# Tuning a minibinder against a bacterial inorganic pyrophosphatase

The target, a bacterial inorganic pyrophosphatase: MHLVKTVLAASLFLSAAAQAHNVLDFPQPENNPQEFYAVTEIPTGGIIKYETDAKTGFIIADRFQSMPVAYPANYGSLTQSLAGDGDPLDVVFYTRAPMAPGTLIKLRAIGVLKMIDGGEKDDKIIAVPASKIDPTYDDIKNISDLPHIEQERLQAFFRVYKQLPDGRKKVELNGFNDADAAKQEIKQAWDAWKAKNPQ

The starting design, an 80-residue minibinder: SPASESDLKAYILILAMRGYLKKDKDGIYYYNKDKNPDNIMDDDPDNRKKKEKVKEMLRALKQALGLGPDDDDDLKVKIQ

The predicted pose of the binder on its target:
């Protein structure tokens, strides 16, 4: 009787693990949005638009950048998040070395870039590693603590990165909001995901 | 197949975050007449996917409410 109960419990855990293979479903920490997980898609300096396939969680090469500009930081998607048309919430995050595509990392938001692309809200969370991962960024609490030229590089990149082919409408940038605004967007995206995926 | 109840709840929240729905004082979500998904540019693959997904969410919500494709002004819904 005890052995049968133990086997059933082990089988249940194995079944749960099999169902949790999609990296986009990786659980957020209890203190989200103070700290949160994202999957890395595009390493800093990258020109390949890697995407996480929503159905499988695999990283795929969607396309190459049309413009001759490289990503100024790493780019990825928050796990357990739904923003916009059902896509995960986007994040740009700084690290001392390029992150490998497919890698989960715990982050801390410092701001949000307000962006309109194709007439639609396309905001980008701006983040740094959580202190336990790398304390290098501990003194950067808000986007205003980021060196001004880095703020300008972020905006310059997103203003132009999709400007080919000819006739493409320009991306509209409306500046940055602070870390508290970013956390509100992260919580909203998490709430939408939980609404779609009730326990 | 038709959208589930959990899908429709997520669609309401997503559409509100994007400004396609507004929320009144009584918690009723209603269509924002200042937004039209046909105005989403389809000038690259990302924007084309976004346009298609926004249209499908609105279509699914209207269908669940018994509304036709042109009945935006009648779209009113509350999350219970």
């Amino acid at each position: 009787m005890h052995l049968v109960k133990t086997v059933l419990a082990a089988s249940l855990f194995l079944s749960a693990a099999a169902q949790a293979h999609n990296v986009l479903d990786f659980p957020q920490p209890e203190n989200n949005p103070q700290e949160f997980y994202a999957v890395t898609e595009i390493p800093t300096g990258g020109i390949i638009k890697y995407e996480t396939d929503a159905k499988t969680g695999f990283i795929i090469a969607d396309r190459f950048q049309s413009m001759p500009v490289a990503y100024p930081a790493n780019y990825g998607s928050l796990t357990q998040s739904l923003a916009g048309d059902g896509d995960p919430l986007d994040v740009v995050f700084y690290t001392r070395a390029p992150m490998a595509p497919g890698t989960l990392i715990k982050l801390r938001a410092i701001g949000v870039l307000k962006m309109i692309d194709g007439g639609e809200k396309d905001d980008k969370i701006i983040a740094v590693p959580a202190s336990k991962i790398d304390p290098t960024y501990d003194d950067i609490k808000n986007i205003s603590d980021l060196p001004h030229i880095e703020q300008e590089r972020l905006q310059a990149f997103f203003r132009v990165y999709k400007q080919l082919p000819d006739g493409r409408k320009k991306v509209e940038l409306n500046g940055f909001n602070d870390a508290d605004a970013a956390k509100q967007e992260i919580k909203q995206a998490w709430d939408a995901w939980k609404a779609k995926n009730p326990q | 197949s038709p959208a589930s109840e959990s899908d429709l709840k997520a669609y309401i929240l997503i559409l509100a975050m994007r400004g396609y729905l507004k929320k009144d004082k009584d918690g009723i979500y209603y269509y924002n007449k200042d937004k039209n998904p046909d105005n989403i540019m389809d000038d690259d693959p990302d924007n084309r996917k976004k346009k298609e997904k926004v249209k499908e969410m609105l279509r699914a919500l209207k269908q669940a409410l018994g509304l036709g494709p042109d009945d935006d002004d009648d779209l009113k819904v509350k999350i219970q």

The binder's first helix lay against a target helix running through Q188, A192 and K196, and beside target loop residues L82 and G84. Its long loop met the target around G118, E120 and R168, while its second helix faced a charged patch including target D85 and D87.

Every structure and binding effect described here was computed, not measured. Each mutant was built on the best design so far, called the template, and compared with it.

## 1. G19→E/K49→R

Binder loop residue G19 had no lasting target contact, and K49, in the second helix, only grazed target E51, D62 and D85. Together, the substitutions tightened the predicted hold, and the mutant became the template. R49 formed a salt bridge with target D87, while E19 brushed target K121. Better charge pairing may explain the gain, though neither substitution was tested alone.

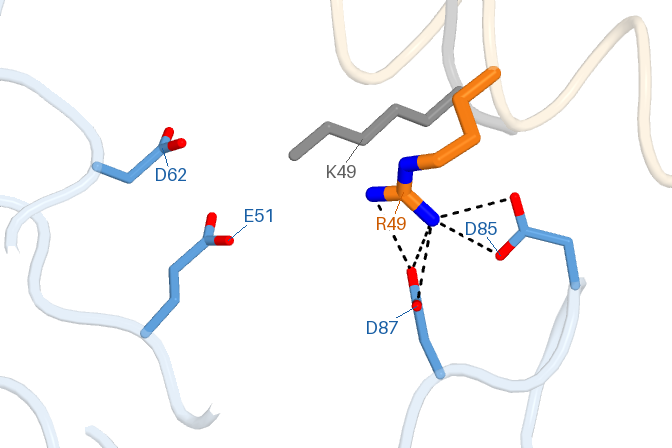
K49→R near target E51, D62, D85 and D87, with the old side chain gray, the new one orange and target residues blue. Only one of the repeated predictions is pictured each time, with dashes for its possible hydrogen bonds; only those that persist from model to model count as bonds in the text.

## 2. M17→K

In the binder's first helix, M17 rested against target Q188 and A189, and its backbone hydrogen-bonded to target K121. The M17→K variant was predicted to be a far weaker binder than the template. It could not be placed reliably on the target, perhaps because a charged tip is costly where methionine had offered a nonpolar surface.

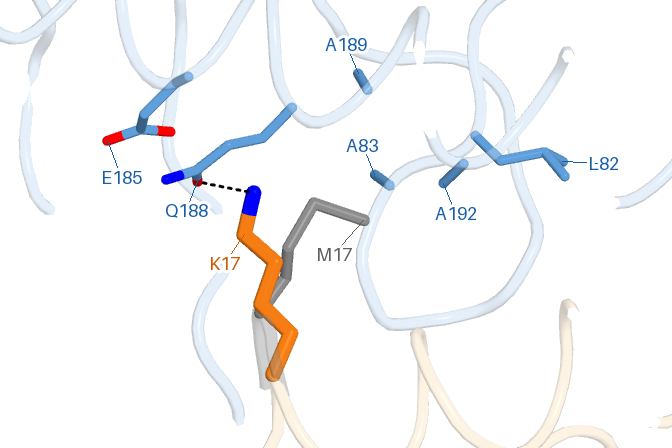
M17→K among target L82, A83, Q188 and A189.

## 3. S6→L/K50→D

Binder S6, early in the first helix, touched target K196 and P198, while K50, in the second, formed a salt bridge with target D122. With both substitutions included, the binder was expected to fall far short of the template. No dependable binding mode emerged. Aspartate could have repelled the acidic patch, or leucine could have crowded its neighbours.

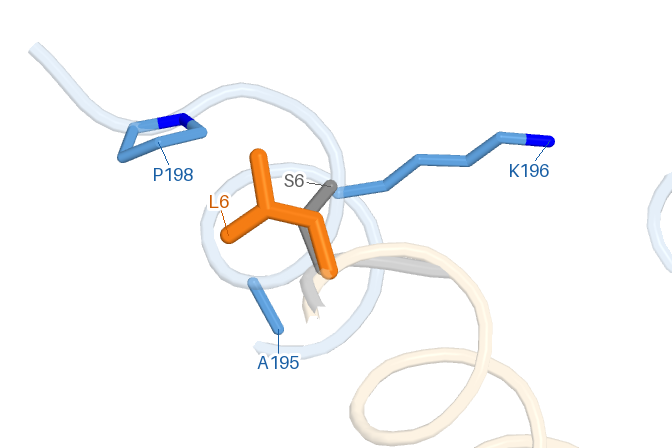
S6→L beside target A195, K196 and P198.

## 4. L13→D

Binder L13, in the first helix, leaned on target A192. The sequence containing L13→D was modelled as binding much more loosely, with no clear position on the target. Replacing a hydrophobic contact with a short, water-loving carboxylate probably spoiled the fit between the helices.

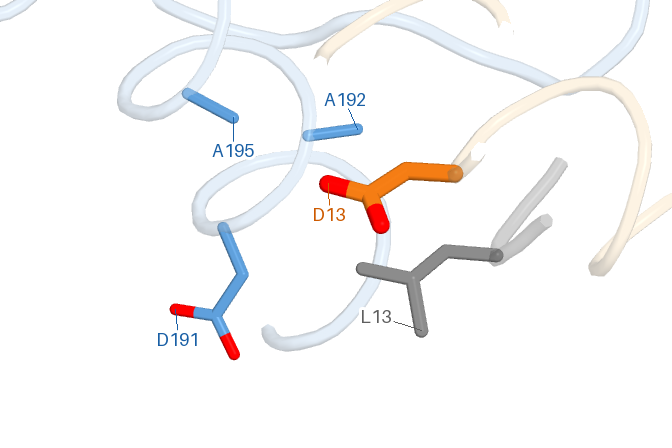
L13→D opposite target D191, A192 and A195.

## 5. D43→Q/K53→P

Binder loop residue D43 made a salt bridge with target R168, and K53, in the second helix, lay against target D85. These substitutions left the computed grip looser than the template's. P53 still touched D85, but Q43 found no steady partner, and binder D44 lost its bridge to target K162. Either the missing charge pairs or proline's strain on a helix could be responsible.

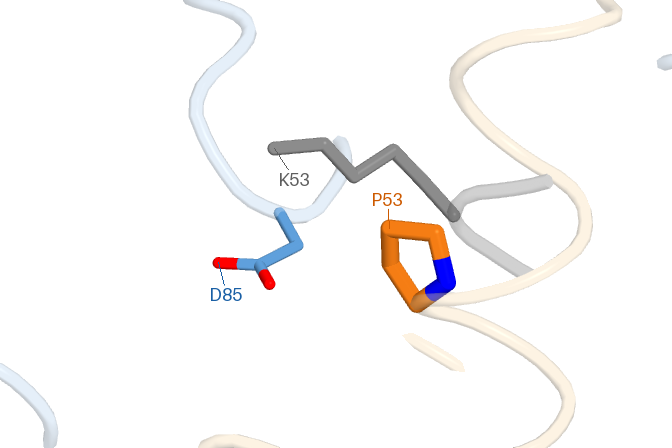
K53→P next to target D85.

## 6. S6→M/I40→S

Binder S6 sat against target K196 and P198, and the binder's loop residue I40 against target E120. This variant was a far weaker binder in the prediction, and its placement was uncertain. Both mutants with a larger residue at position 6 fared badly, hinting at limited room, but each carried a second substitution. Here, losing isoleucine's bulk may have mattered as much.

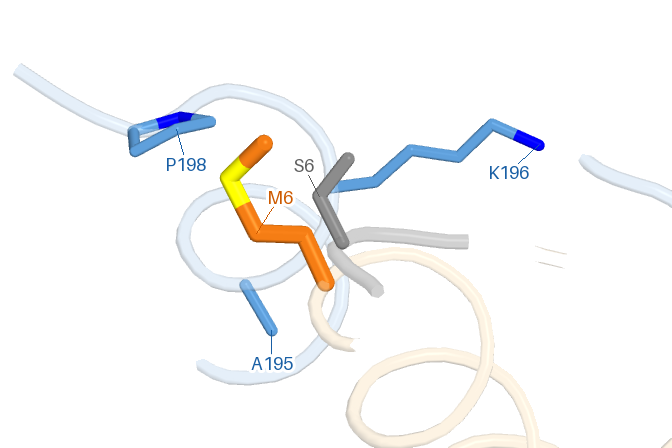
S6→M alongside target A195, K196 and P198.

## 7. E19→Q/K50→N

Binder E19 skimmed target K121, and binder K50 paired with target D122. Carrying both neutral replacements, the binder was predicted to underperform the template. Q19 had no persistent contact, and N50 touched target D85 without a salt bridge. Removing a positive charge from acidic surroundings is a plausible cause, although position 19 may have contributed.

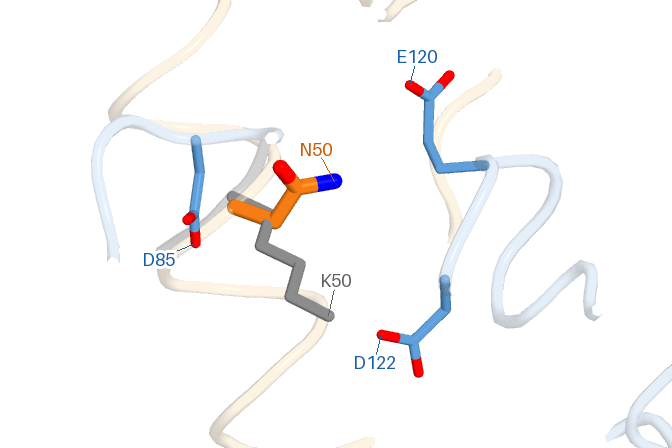
K50→N near target D85, E120 and D122.

## 8. I14→M

From the first helix, binder I14 reached target L82 and G84. The sequence containing I14→M bound more tightly in the model and became the template. M14 kept the same partners. Elsewhere, binder K50 gained a salt bridge with target D85, while binder D46 lost one with target K162. Flexible, unbranched methionine may fit this loop better, though its own contacts did not explain the gain.

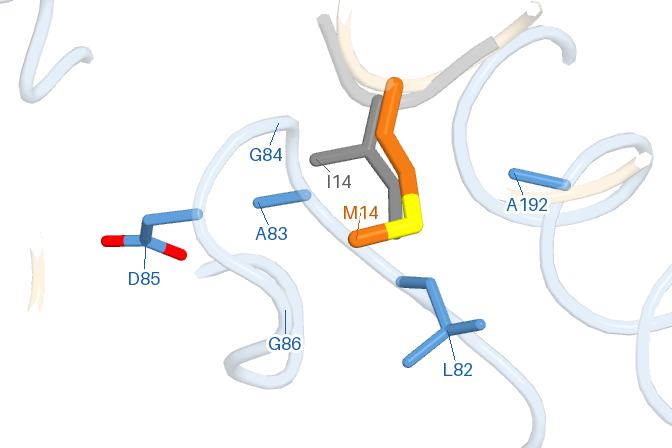
I14→M against the target loop from L82 to G86, with A192 nearby.

## 9. D44→P

In the binder's loop, D44 formed a salt bridge with target K162. D44→P loosened the predicted hold. Proline touched target D117 but could not replace the charge pair, and binder K35 also lost its bridge to target E120. A stiffer backbone may have disturbed the wider loop.

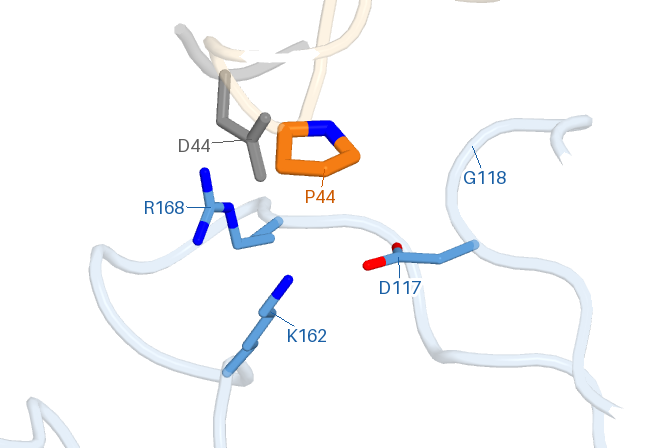
D44→P among target D117, G118, K162 and R168.

## 10. K9→F

Binder K9, in the first helix, made only glancing contact with target A195. The K9→F variant was computed to be a weaker binder than the template. The ring settled against A195, but binder D44 lost its bridge to target K162, and binder D43 its contact with target K169. The added hydrophobic contact apparently did not offset losses elsewhere.

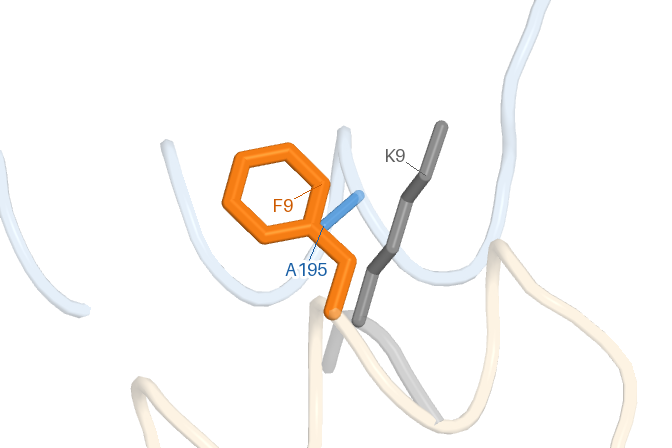
K9→F beside target A195.

## 11. R18→Q

Binder R18, ending the first helix, touched target G84, formed salt bridges with D85 and E120, and hydrogen-bonded to the K121 backbone. With R18→Q included, the binder was expected to outbind the template, and the substitution was kept. Glutamine preserved the G84 and K121 contacts and hydrogen-bonded to E120. The contacts do not explain why giving up salt bridges helped; a neutral amide might be cheaper to bury.

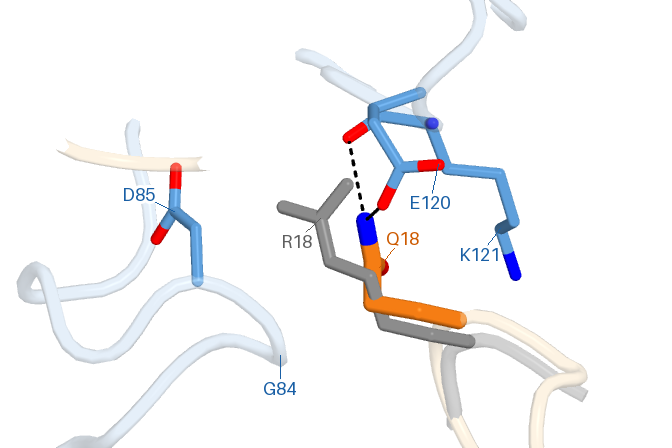
R18→Q with target G84, D85, E120 and K121.

## 12. A10→Q/M41→S

Binder A10, in the first helix, touched target K196. In the binder's loop, M41 lay against target G118 and K169, sharing a backbone hydrogen bond with G118. The sequence containing both substitutions was predicted to bind more loosely. S41 retained methionine's contacts, while Q10 also reached target L82, A195 and the A192 backbone. Binder S6 lost touch with target P198, suggesting that glutamine may have nudged the helix.

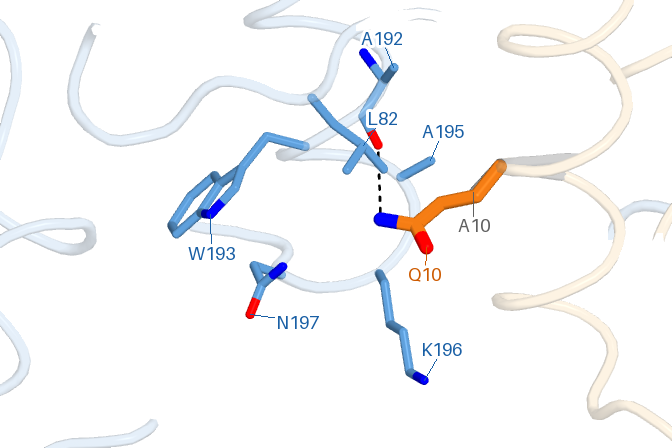
A10→Q near target L82, A192, A195 and K196, with the old binder overlaid on the new pose.

## 13. K9→E/N47→K

Binder K9 lightly touched target A195, as did N47, in the second helix, with target D117 and G118. The pair of substitutions left the modelled hold looser. E9 rested on A195, and K47 bridged to D117 but sat near the like charge of target R168. Binder D46 also lost its bridge to target R63. Repulsion may have contributed, but so may losing K9, whose replacement had already hurt in mutant 10.

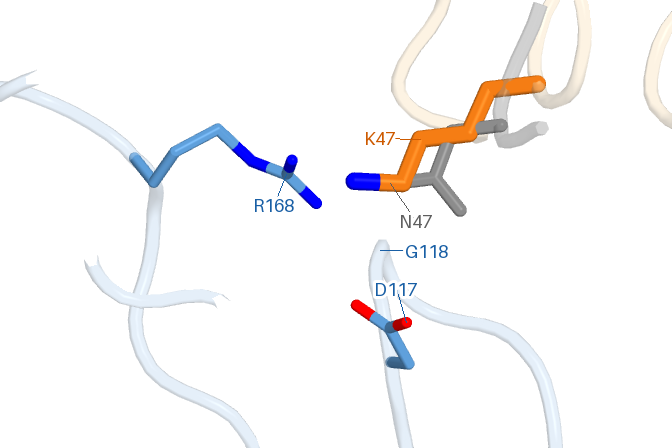
N47→K near target D117, G118 and R168.

## 14. M41→S/N47→R

Binder M41 contacted target G118 and K169, while binder N47 hardly reached target D117 and G118. This variant was predicted to be a stronger binder and became the template. S41 again preserved the contacts, including the backbone bond to G118. R47 lay along D117 and G118, formed a salt bridge with D117 and hydrogen-bonded to the K169 backbone. That bond, which lysine had lacked, suggests a benefit from arginine's broad guanidinium group, though neither substitution was isolated.

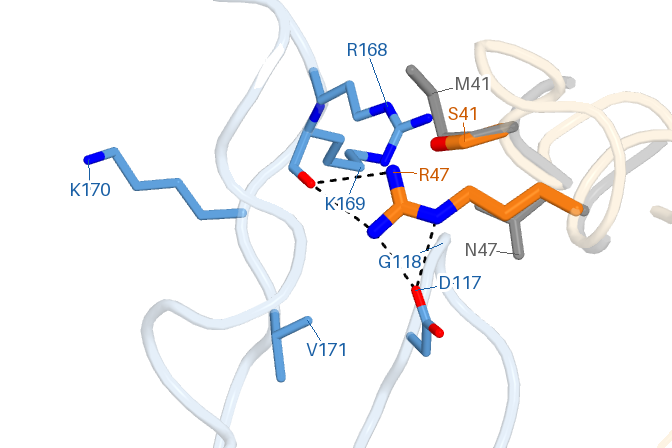
M41→S/N47→R among target D117, G118, R168 and K169.

## 15. A10→M

Binder A10 still sat against target K196. With A10→M in place, the binder was expected to trail the template. Methionine added a contact with target L82, but K196 lost its contact with binder S6 and its salt bridge with binder D7. As with glutamine, extra bulk here seemed to unsettle the start of the helix.

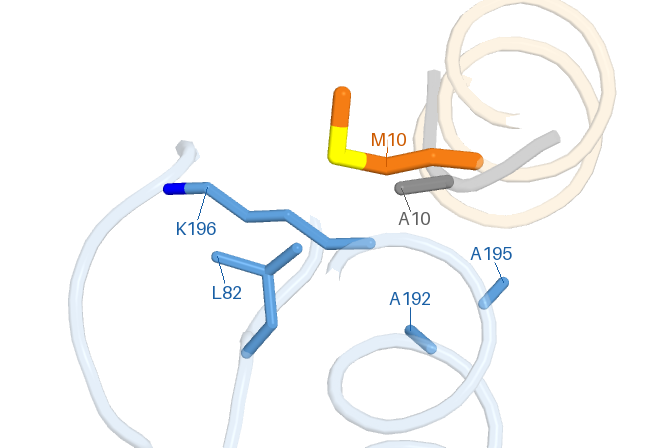
A10→M beside target L82, A192, A195 and K196.

## 16. M14→Y

Binder M14 nestled against target G84. The sequence containing M14→Y bound far more loosely in the prediction, and no trustworthy arrangement of the complex was found. Tyrosine's rigid ring was probably too large for a spot that had accepted isoleucine and methionine.

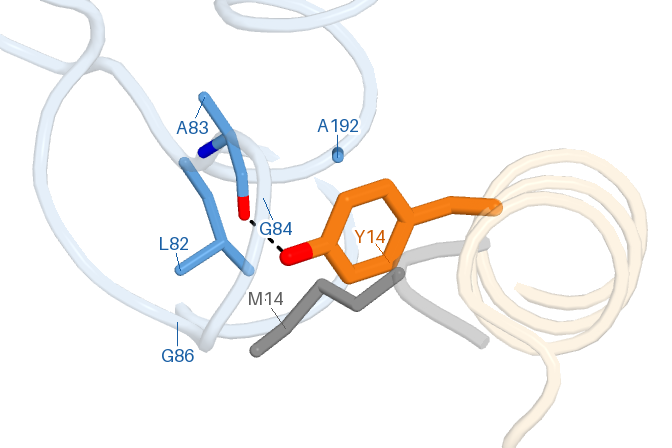
M14→Y near target L82, A83, G84, G86 and A192.

## The final design

Mutant 14 was the best overall, carrying I14→M/R18→Q/G19→E/M41→S/N47→R/K49→R. It was predicted to bind far better than the starting design, with a confidently modelled interface.

Its sequence: SPASESDLKAYILMLAMQEYLKKDKDGIYYYNKDKNPDNISDDDPDRRRKKEKVKEMLRALKQALGLGPDDDDDLKVKIQ

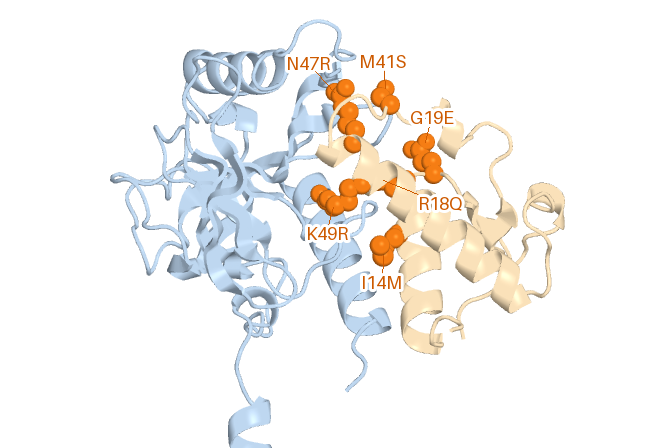
The final complex, with the target pale blue, the binder pale orange and side chains that differ from the start as orange spheres.

## What this target wants from a binder

Along the binder's first helix, the predictions favored nonpolar, nonaromatic side chains at L13, M14 and M17, facing target A192, G84 and Q188. They favored a small residue at position 10, and possibly at 6, beside target K196. At position 18, glutamine's hydrogen bonds were preferred to arginine's salt bridges.

Elsewhere, the predictions mostly favored complementary charges, though much of that evidence came from paired substitutions. Binder R47, R49 and K50 met the target's acidic D117, D87, D85 and D122, while binder E19, D43 and D44 faced target K121 and R168. Position 41 bonded through its backbone and kept its contacts as either methionine or serine.

The predictions argued against lysine at 17, aspartate at 13, tyrosine at 14, bulk at 10 and proline at 44. Replacing K9 or K50, or putting proline in the second helix, also appeared only in mutants with weaker predicted binding. A new local contact was often not enough when established ones were lost along with it.